# A nanobody against a DUF4325 domain-containing protein

The target, a DUF4325 domain-containing protein from Bacteroidota: MQPQEISIKALIGSPYATDANDGELLYRHLALHTAENRTVEVSFEGLELVTPAFTNASFGRLILEGGVEDFELLVREVGISTPWRALLVETKKNAQRQREERTLGEQ

The starting nanobody, numbered sequentially rather than by an antibody scheme: QVQLQESGGGLVQPGGSLRLSCAASGSIFSLYDFGWYRQPPGKQREWVATINTAGITHYADSVKGRFAISRDNAKNTVYLQMNDLKPEDTAVYYCNALRRGKVSWGQGTQVTVSS

Here is the predicted structure of the unmutated complex.
Amino acid sequence: MQPQEISIKALIGSPYATDANDGELLYRHLALHTAENRTVEVSFEGLELVTPAFTNASFGRLILEGGVEDFELLVREVGISTPWRALLVETKKNAQRQREERTLGEQ
Amino acid sequence: QVQLQESGGGLVQPGGSLRLSCAASGSIFSLYDFGWYRQPPGKQREWVATINTAGITHYADSVKGRFAISRDNAKNTVYLQMNDLKPEDTAVYYCNALRRGKVSWGQGTQVTVSS
């Protein structure tokens, strides 16, 4: 199957990626690819605002469920500007930390 | 592993209605997010609708206002109510179930909209 590209702006119908429900929508589209071990590109082109509510509900949830190593292998962010890249780095770090804390709590 | 079986497809005239069902077995239904997808003739499979464990729904632009996804946890079944059907809705319809990054697919049901 050929690589798929998801435009965040086109998917949510807005340049404002600020809503957790929109983040969950992105999560489901990404998870369909990652669950089948397929790569997917995610484009930030045309976004005017990105918030933690959106990134936690999408990228953060993927990492909580499958870990950051699998995420980095399968998900490629493209068209991302410096402020949103910094936000995404923090989202990934926090999600991986939460995942590790849940694993320790289960031991 | 959850197992999924779609039903309710058929031949219908434009403007008509159909209700698809997706019966789930082999796991705890209430733990899964579900979705409907369709594959039109000669095209790739495309997203139609999703419903999460809390009942929050999303729809593709092409079906908004015409289709409704729902779930009945007591009957372990997901539904897709399709109203005002158009020839471009002709496809094999698939349901899927998603939990913790794992996806299960049904085998599909044919919907044909033709005058």

Every structure and every shift in binding here is computed, and none has been measured.

## CDR2 and the tip of CDR3

We begin with N52D, R100H and K102V. The binder's Asn52 hydrogen-bonds to target Glu24, while Arg100 and Lys102 only graze target Glu65 and Ala35. The variant comes out far behind in the prediction, with no reliable pose. Aspartate facing glutamate may be repulsive, though any of the three changes could contribute.

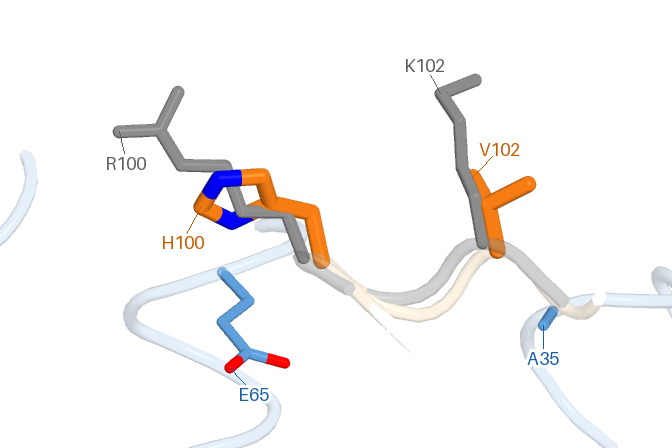
R100H and K102V overlaid on the starting pose near target Ala35 and Glu65, with old side chains gray, new ones orange and target residues blue. These views use one predicted model apiece and draw its polar contacts as dashes; only those that persist from model to model count as bonds in the text.

Step 2 makes H58R and G101R. His58 hydrogen-bonds to the backbone of target Asn21 and rests on Leu25; Gly101 brushes target Tyr27, Ala35 and Glu65. The pair comes out ahead and becomes the parent, the design we build on. Arg58 keeps both contacts and adds a salt bridge to target Asp22. Arg101 hydrogen-bonds to target Thr34, lies against Glu65 and Gly66, and pairs with Asp70. Either new charge pair could explain the gain.

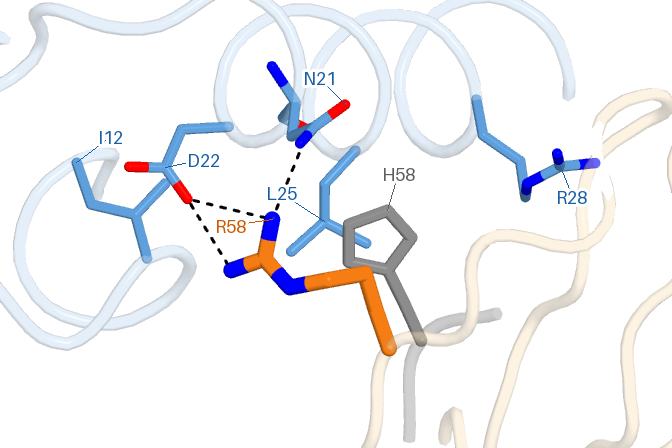
H58R beside target Asn21, Asp22 and Leu25.

Next come F29L and V103P. Phe29 has no lasting target contact, and Val103 sits against target Leu32, Ala35 and Glu36. The prediction puts this variant behind, so the parent stays. Leu29 also makes no lasting contact, and Pro103 keeps Leu32 and Ala35 but lets go of Glu36. The cost might lie there or in the shape of CDR1.

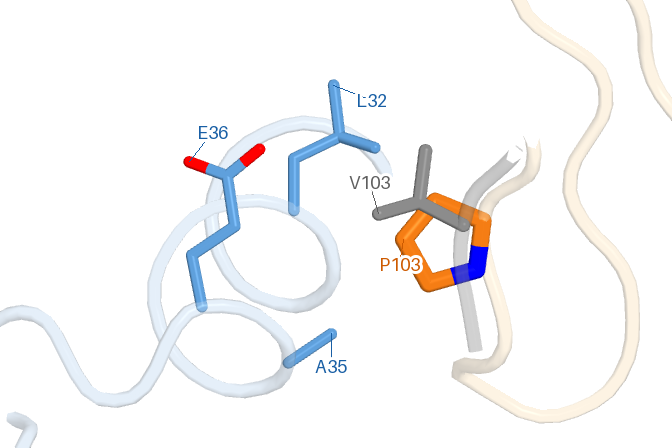
V103P beside target Leu32, Ala35 and Glu36.

Step 4 combines I51L, I56S and R100M. Ile51 stays clear of the target, Ile56 skims its Asn21, and Arg100 skims its Tyr27 and Glu65. The result is about level, and we keep the parent. Met100 now leans on target Glu65, while the other two positions remain peripheral, which may be why so little shifts.

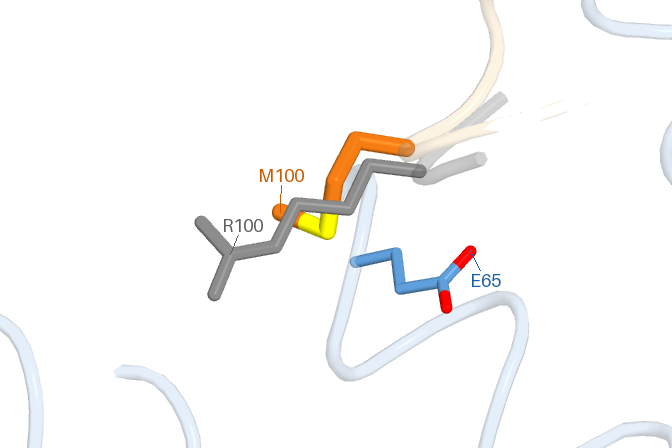
R100M beside target Glu65.

## Around the target's Arg28

Now take T50D and R100H. Thr50 lies against target Arg28, and Arg100 is still at the fringe. This pair falls far behind, without a dependable pose. Aspartate might seem a natural partner for arginine, but burying a charge is costly unless the geometry is good. His100, also present in step 1, is another suspect.

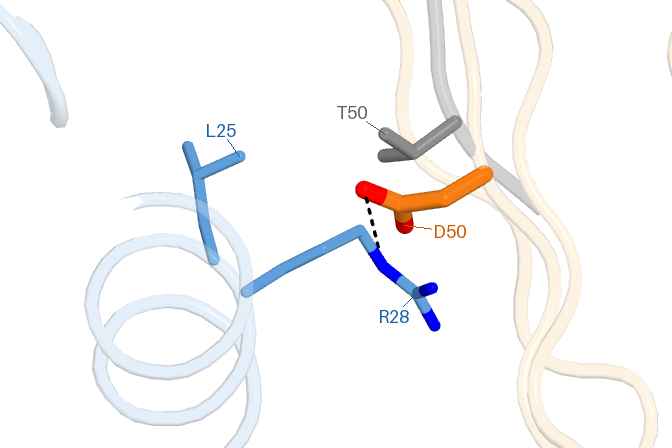
T50D beside target Leu25 and Arg28.

Step 6 brings D33P, F34I and N52S. Asp33 forms a salt bridge with target Arg28, though it sits near the like-charged Glu24. Phe34 grazes Arg28, and Asn52 bonds to Glu24. The variant lands far behind and cannot be placed reliably. Proline has no charge to offer and serine has less reach than asparagine, so two polar contacts may go at once.

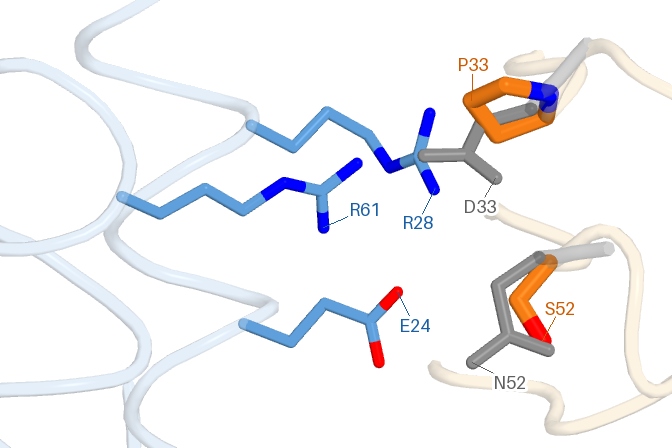
D33P and N52S overlaid on the parent's pose, with target Glu24, Arg28 and Arg61.

## CDR3 and position 58

Step 7 makes R100N, R101G and V103P. Arg100 brushes target Tyr27 and Glu65, Arg101 reaches Thr34, Glu65, Gly66 and Asp70, and Val103 covers Leu32, Ala35 and Glu36. The trio comes out ahead in the prediction and is our new parent.

Asn100 remains marginal, the restored Gly101 makes a backbone hydrogen bond with target Tyr27, and Pro103 rests on target Leu32 and Ala35. Elsewhere, the binder's Tyr37 gains hydrogen bonds to target Arg28 and His29, and Asp33 gains a backbone bond with Arg28, while Trp105 loses its bond to target Glu36. The reshaped loop may let the whole face settle differently. Notice that this same proline was part of a setback in step 3.

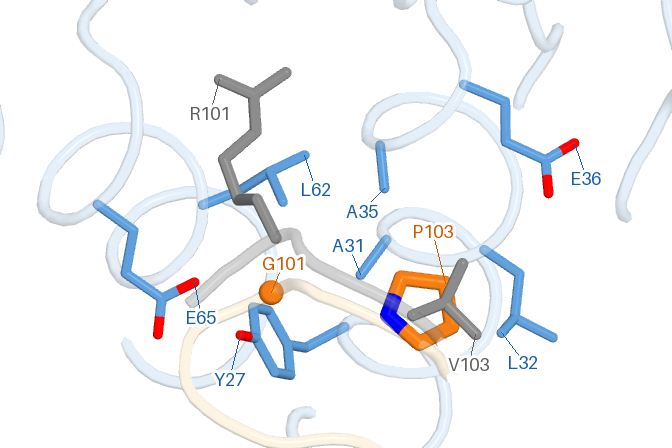
R101G and V103P among target Tyr27, Leu32, Ala35 and Glu65.

Then come R58H and N100R. Arg58 pairs with target Asp22 and lies on Leu25; Asn100 hardly meets Tyr27 and Glu65. The variant drops far behind, with no trustworthy pose. What remains is the starting sequence plus Pro103, so proline alone does not appear to deliver the gains. The missing salt bridge and the returning Arg100 may both matter.

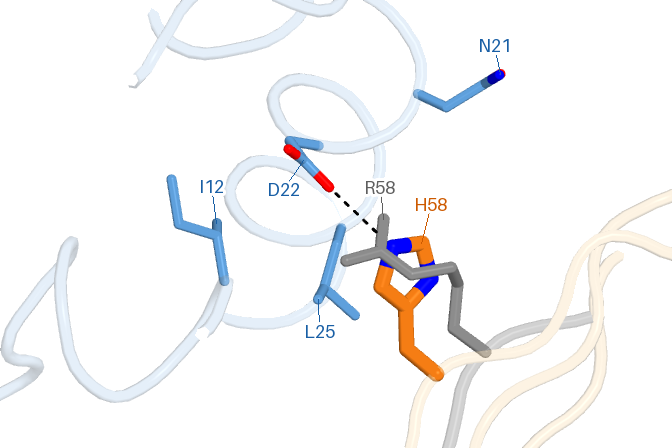
R58H beside target Asn21, Asp22 and Leu25.

## The centre of the binding face

Step 9 is a single change, D33Y. Asp33 has its backbone bond with target Arg28 and lies near Glu24. Tyrosine comes out far behind, and the model finds no convincing pose. This position probably needs a small or acidic side chain beside Arg28, even with a like charge nearby.

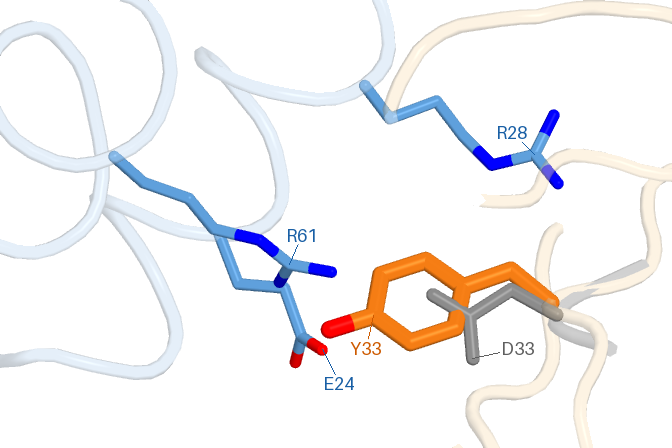
D33Y overlaid on the parent's pose, with target Glu24, Arg28 and Arg61.

We turn to N96G and L98Q. Asn96 hydrogen-bonds to target Arg28, and Leu98 presses on Arg28 and Ala31. Again the prediction is far behind, with the pose uncertain. Glycine removes the bonding amide and glutamine makes a greasy contact polar; either could be responsible.

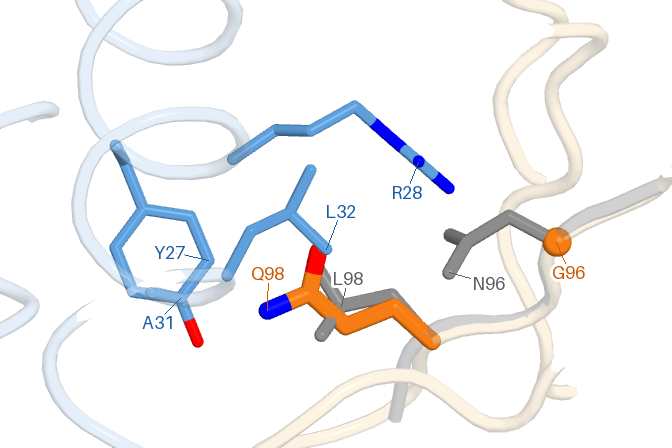
L98Q and N96G overlaid on the parent's pose, with target Tyr27, Arg28 and Ala31.

## The Asn21 and Asp22 edge

Step 11 is R58K alone, at the arginine that pairs with target Asp22 and rests on Leu25. Lysine comes out ahead and joins the parent. It keeps both contacts and also settles against target Asn21, as does the binder's Ile56. The slimmer, flexible side chain seems to fit more snugly while preserving the charge.

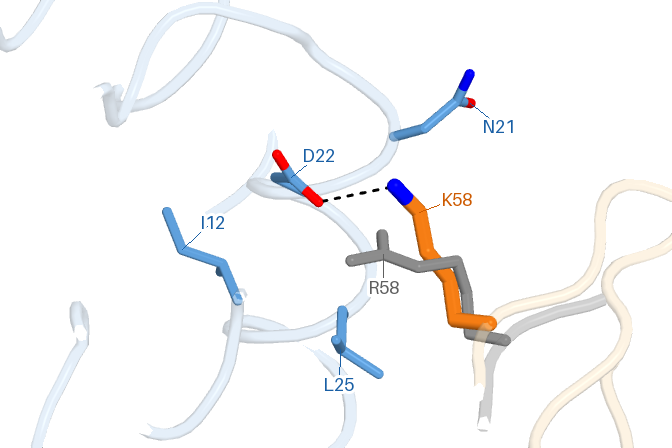
R58K beside target Asn21, Asp22 and Leu25.

Next are F34V and I56R. Phe34 grazes target Arg28, and Ile56 now sits on target Asn21. This pair ends up behind. Val34 still grazes Arg28, and Arg56 adds a hydrogen bond to Asn21, so the contacts do not explain the loss. Shrinking residue 34 might unsettle the nanobody's own core.

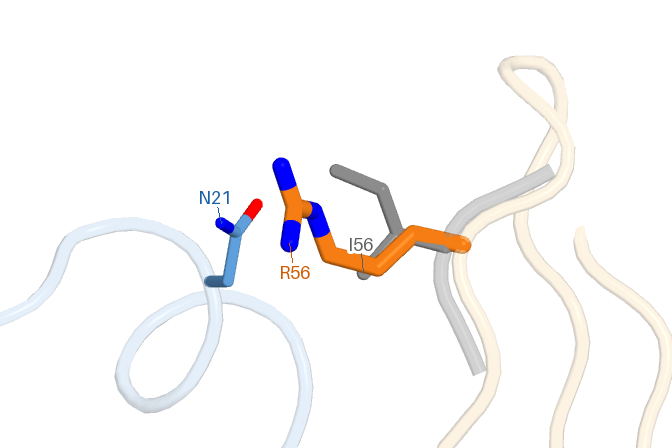
I56R beside target Asn21.

Step 13 tries F34L, T57I and K58H. Phe34 is marginal and Thr57 has no lasting target contact, while Lys58 touches target Asn21 and Leu25 and pairs with Asp22. The prediction places the variant far behind. His58 keeps the packing but offers Asp22 only a hydrogen bond, and Asn52 no longer lies against target Glu24. Losing the charge is a plausible cause, though not an isolated one.

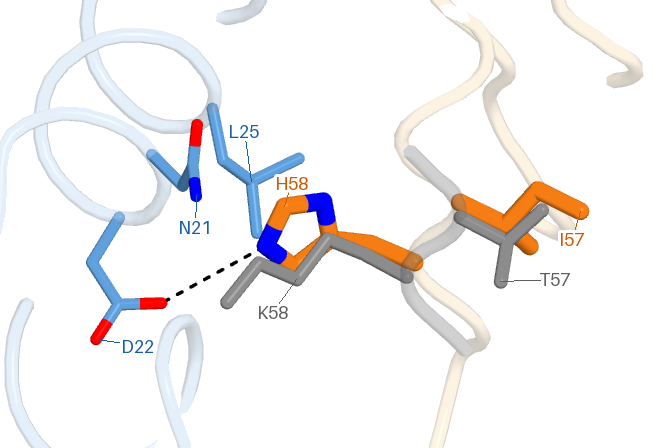
K58H and T57I near target Asn21, Asp22 and Leu25.

## Across CDR3 and its neighbours

Now consider I56N, L98Y and P103K. Ile56 rests on target Asn21, Leu98 on Tyr27, Arg28 and Ala31, and Pro103 on Leu32 and Ala35. The set comes out far behind, lacking a credible pose. Three compact nonpolar contacts turn polar, bulky or charged, which probably suits these surfaces poorly.

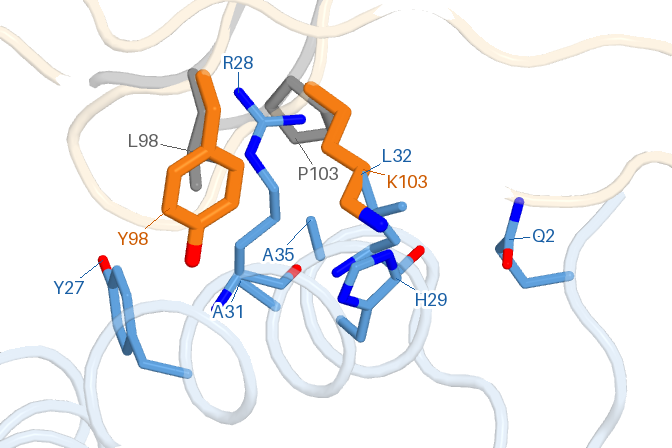
L98Y and P103K overlaid on the parent's pose, with target Tyr27, Arg28, Ala31, Leu32 and Ala35.

Step 15 makes K58M, N96F and N100S. Lys58 pairs with target Asp22, Asn96 bonds to Arg28, and Asn100 skims Tyr27 and Glu65. This variant also trails far behind, with no settled pose. Methionine cannot supply the salt bridge, nor phenylalanine the side-chain hydrogen bond, and both losses may count.

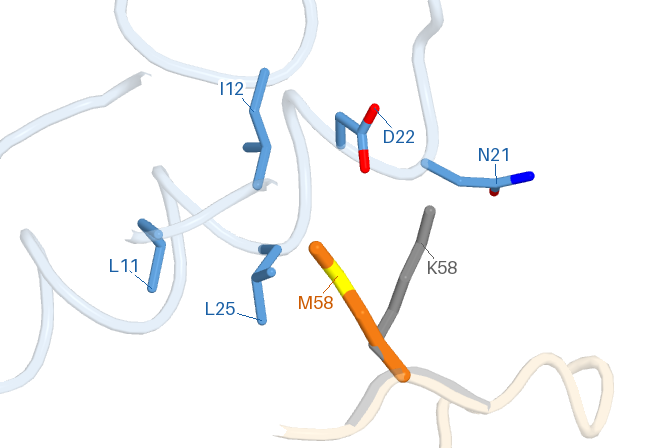
K58M overlaid on the parent's pose, with target Asn21, Asp22 and Leu25.

Then we have F34Y and P103T. Phe34 brushes target Arg28, and Pro103 covers target Leu32 and Ala35. The pair comes out behind. Tyr34 is just as marginal, while Thr103 holds Leu32 but loses Ala35. Thinner packing or a looser loop could be the reason, as could the added hydroxyl at 34.

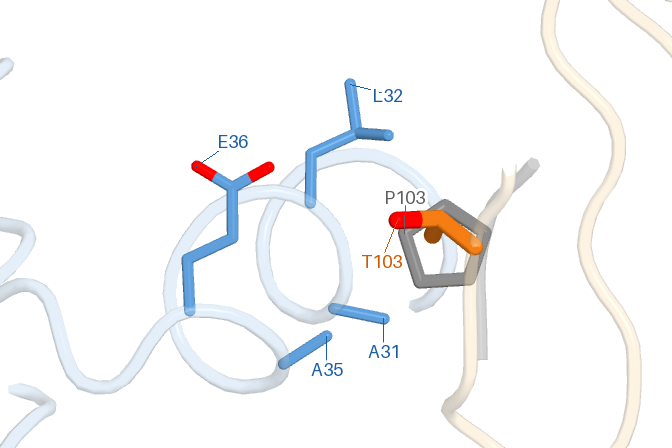
P103T beside target Leu32 and Ala35.

Step 17 combines F34M, N52E and A97G. Asn52 bonds to and lies against target Glu24; Phe34 and Ala97 scarcely reach target Arg28. The prediction falls far behind and gives no reliable pose. As in step 1, an acid is placed opposite Glu24, so repulsion is a reasonable suspect.

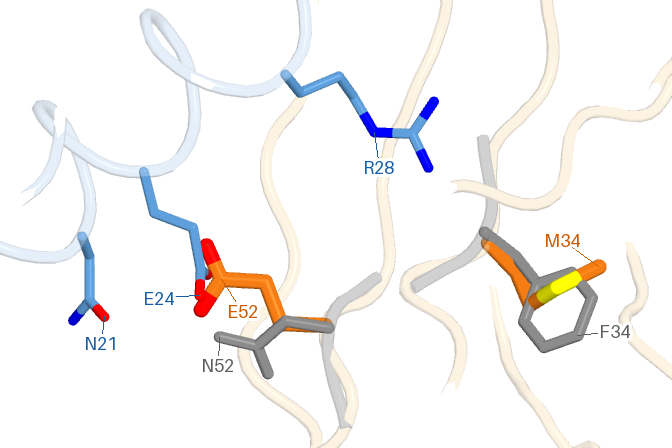
N52E and F34M overlaid on the parent's pose, with target Asn21, Glu24 and Arg28.

Next come T50G, N100S and G101S. Thr50 supports target Arg28, Asn100 skims Tyr27 and Glu65, and the backbone of Gly101 bonds with Tyr27. These changes finish far behind, the pose again unresolved. Glycine at 50 may leave a gap beside Arg28. The serines could also alter the loop, although position 101 accommodated arginine earlier.

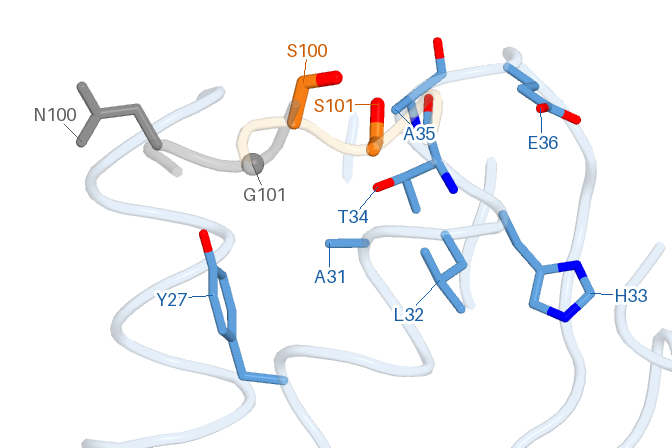
G101S and N100S overlaid on the parent's pose, with target Tyr27, Ala31 and Ala35.

Step 19 introduces I56R, K58R and N100R. Ile56 rests on target Asn21, Lys58 meets Asn21, Asp22 and Leu25, and Asn100 grazes Tyr27 and Glu65. The variant comes out far behind. Arg56 stays on Asn21, Arg58 keeps Asp22 and Leu25 but leaves Asn21, and Arg100 remains peripheral. The bonds that Asp33 and Tyr37 gained in step 7 disappear, hinting that residue 100 influences the fit from a distance.

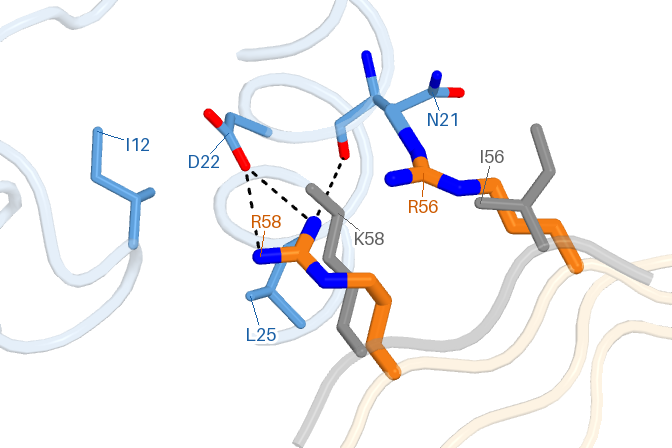
K58R and I56R beside target Asn21, Asp22 and Leu25.

## The whole interface

The best design is the one from step 11, carrying H58K, R100N and V103P. It comes out far ahead of the start in the prediction, and its interface is modelled with confidence.

Its sequence: QVQLQESGGGLVQPGGSLRLSCAASGSIFSLYDFGWYRQPPGKQREWVATINTAGITKYADSVKGRFAISRDNAKNTVYLQMNDLKPEDTAVYYCNALRNGKPSWGQGTQVTVSS

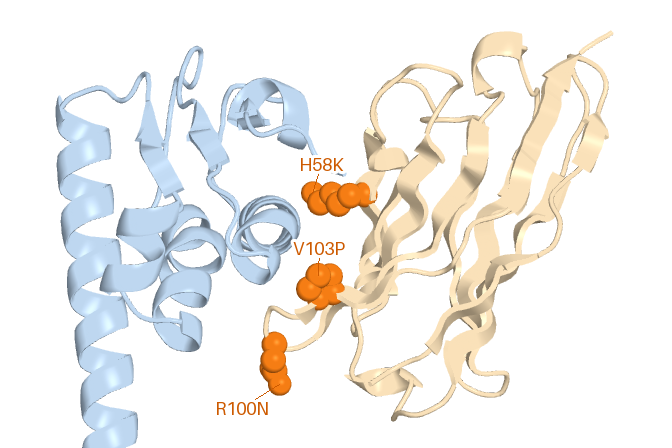
The final complex, with the target pale blue, the binder pale orange and side chains that differ from the start as orange spheres.

So what does this target want? The predictions favor surrounding its Arg28 with the binder's Asp33, Tyr37, Thr50, Asn96 and Leu98: mostly modest polar side chains, backed by nonpolar packing. They favor a positive charge at 58 for target Asp22, with lysine ahead of arginine, and a neutral hydrogen-bonding Asn52 opposite target Glu24.

Nonpolar contacts complete the face. Trp47 covers target Leu11, Leu25 and His29, Ile56 rests on target Asn21, and Pro103 and Trp105 cover target Leu32. In CDR3, Asn100, Gly101 and Pro103 are favored as a set.

The predictions argue most directly against tyrosine at 33. From steps with several changes, they also caution against acids at 50 or 52, losing the charge at 58, returning arginine to 100 in this loop, and replacing Phe34, Asn96 or Leu98.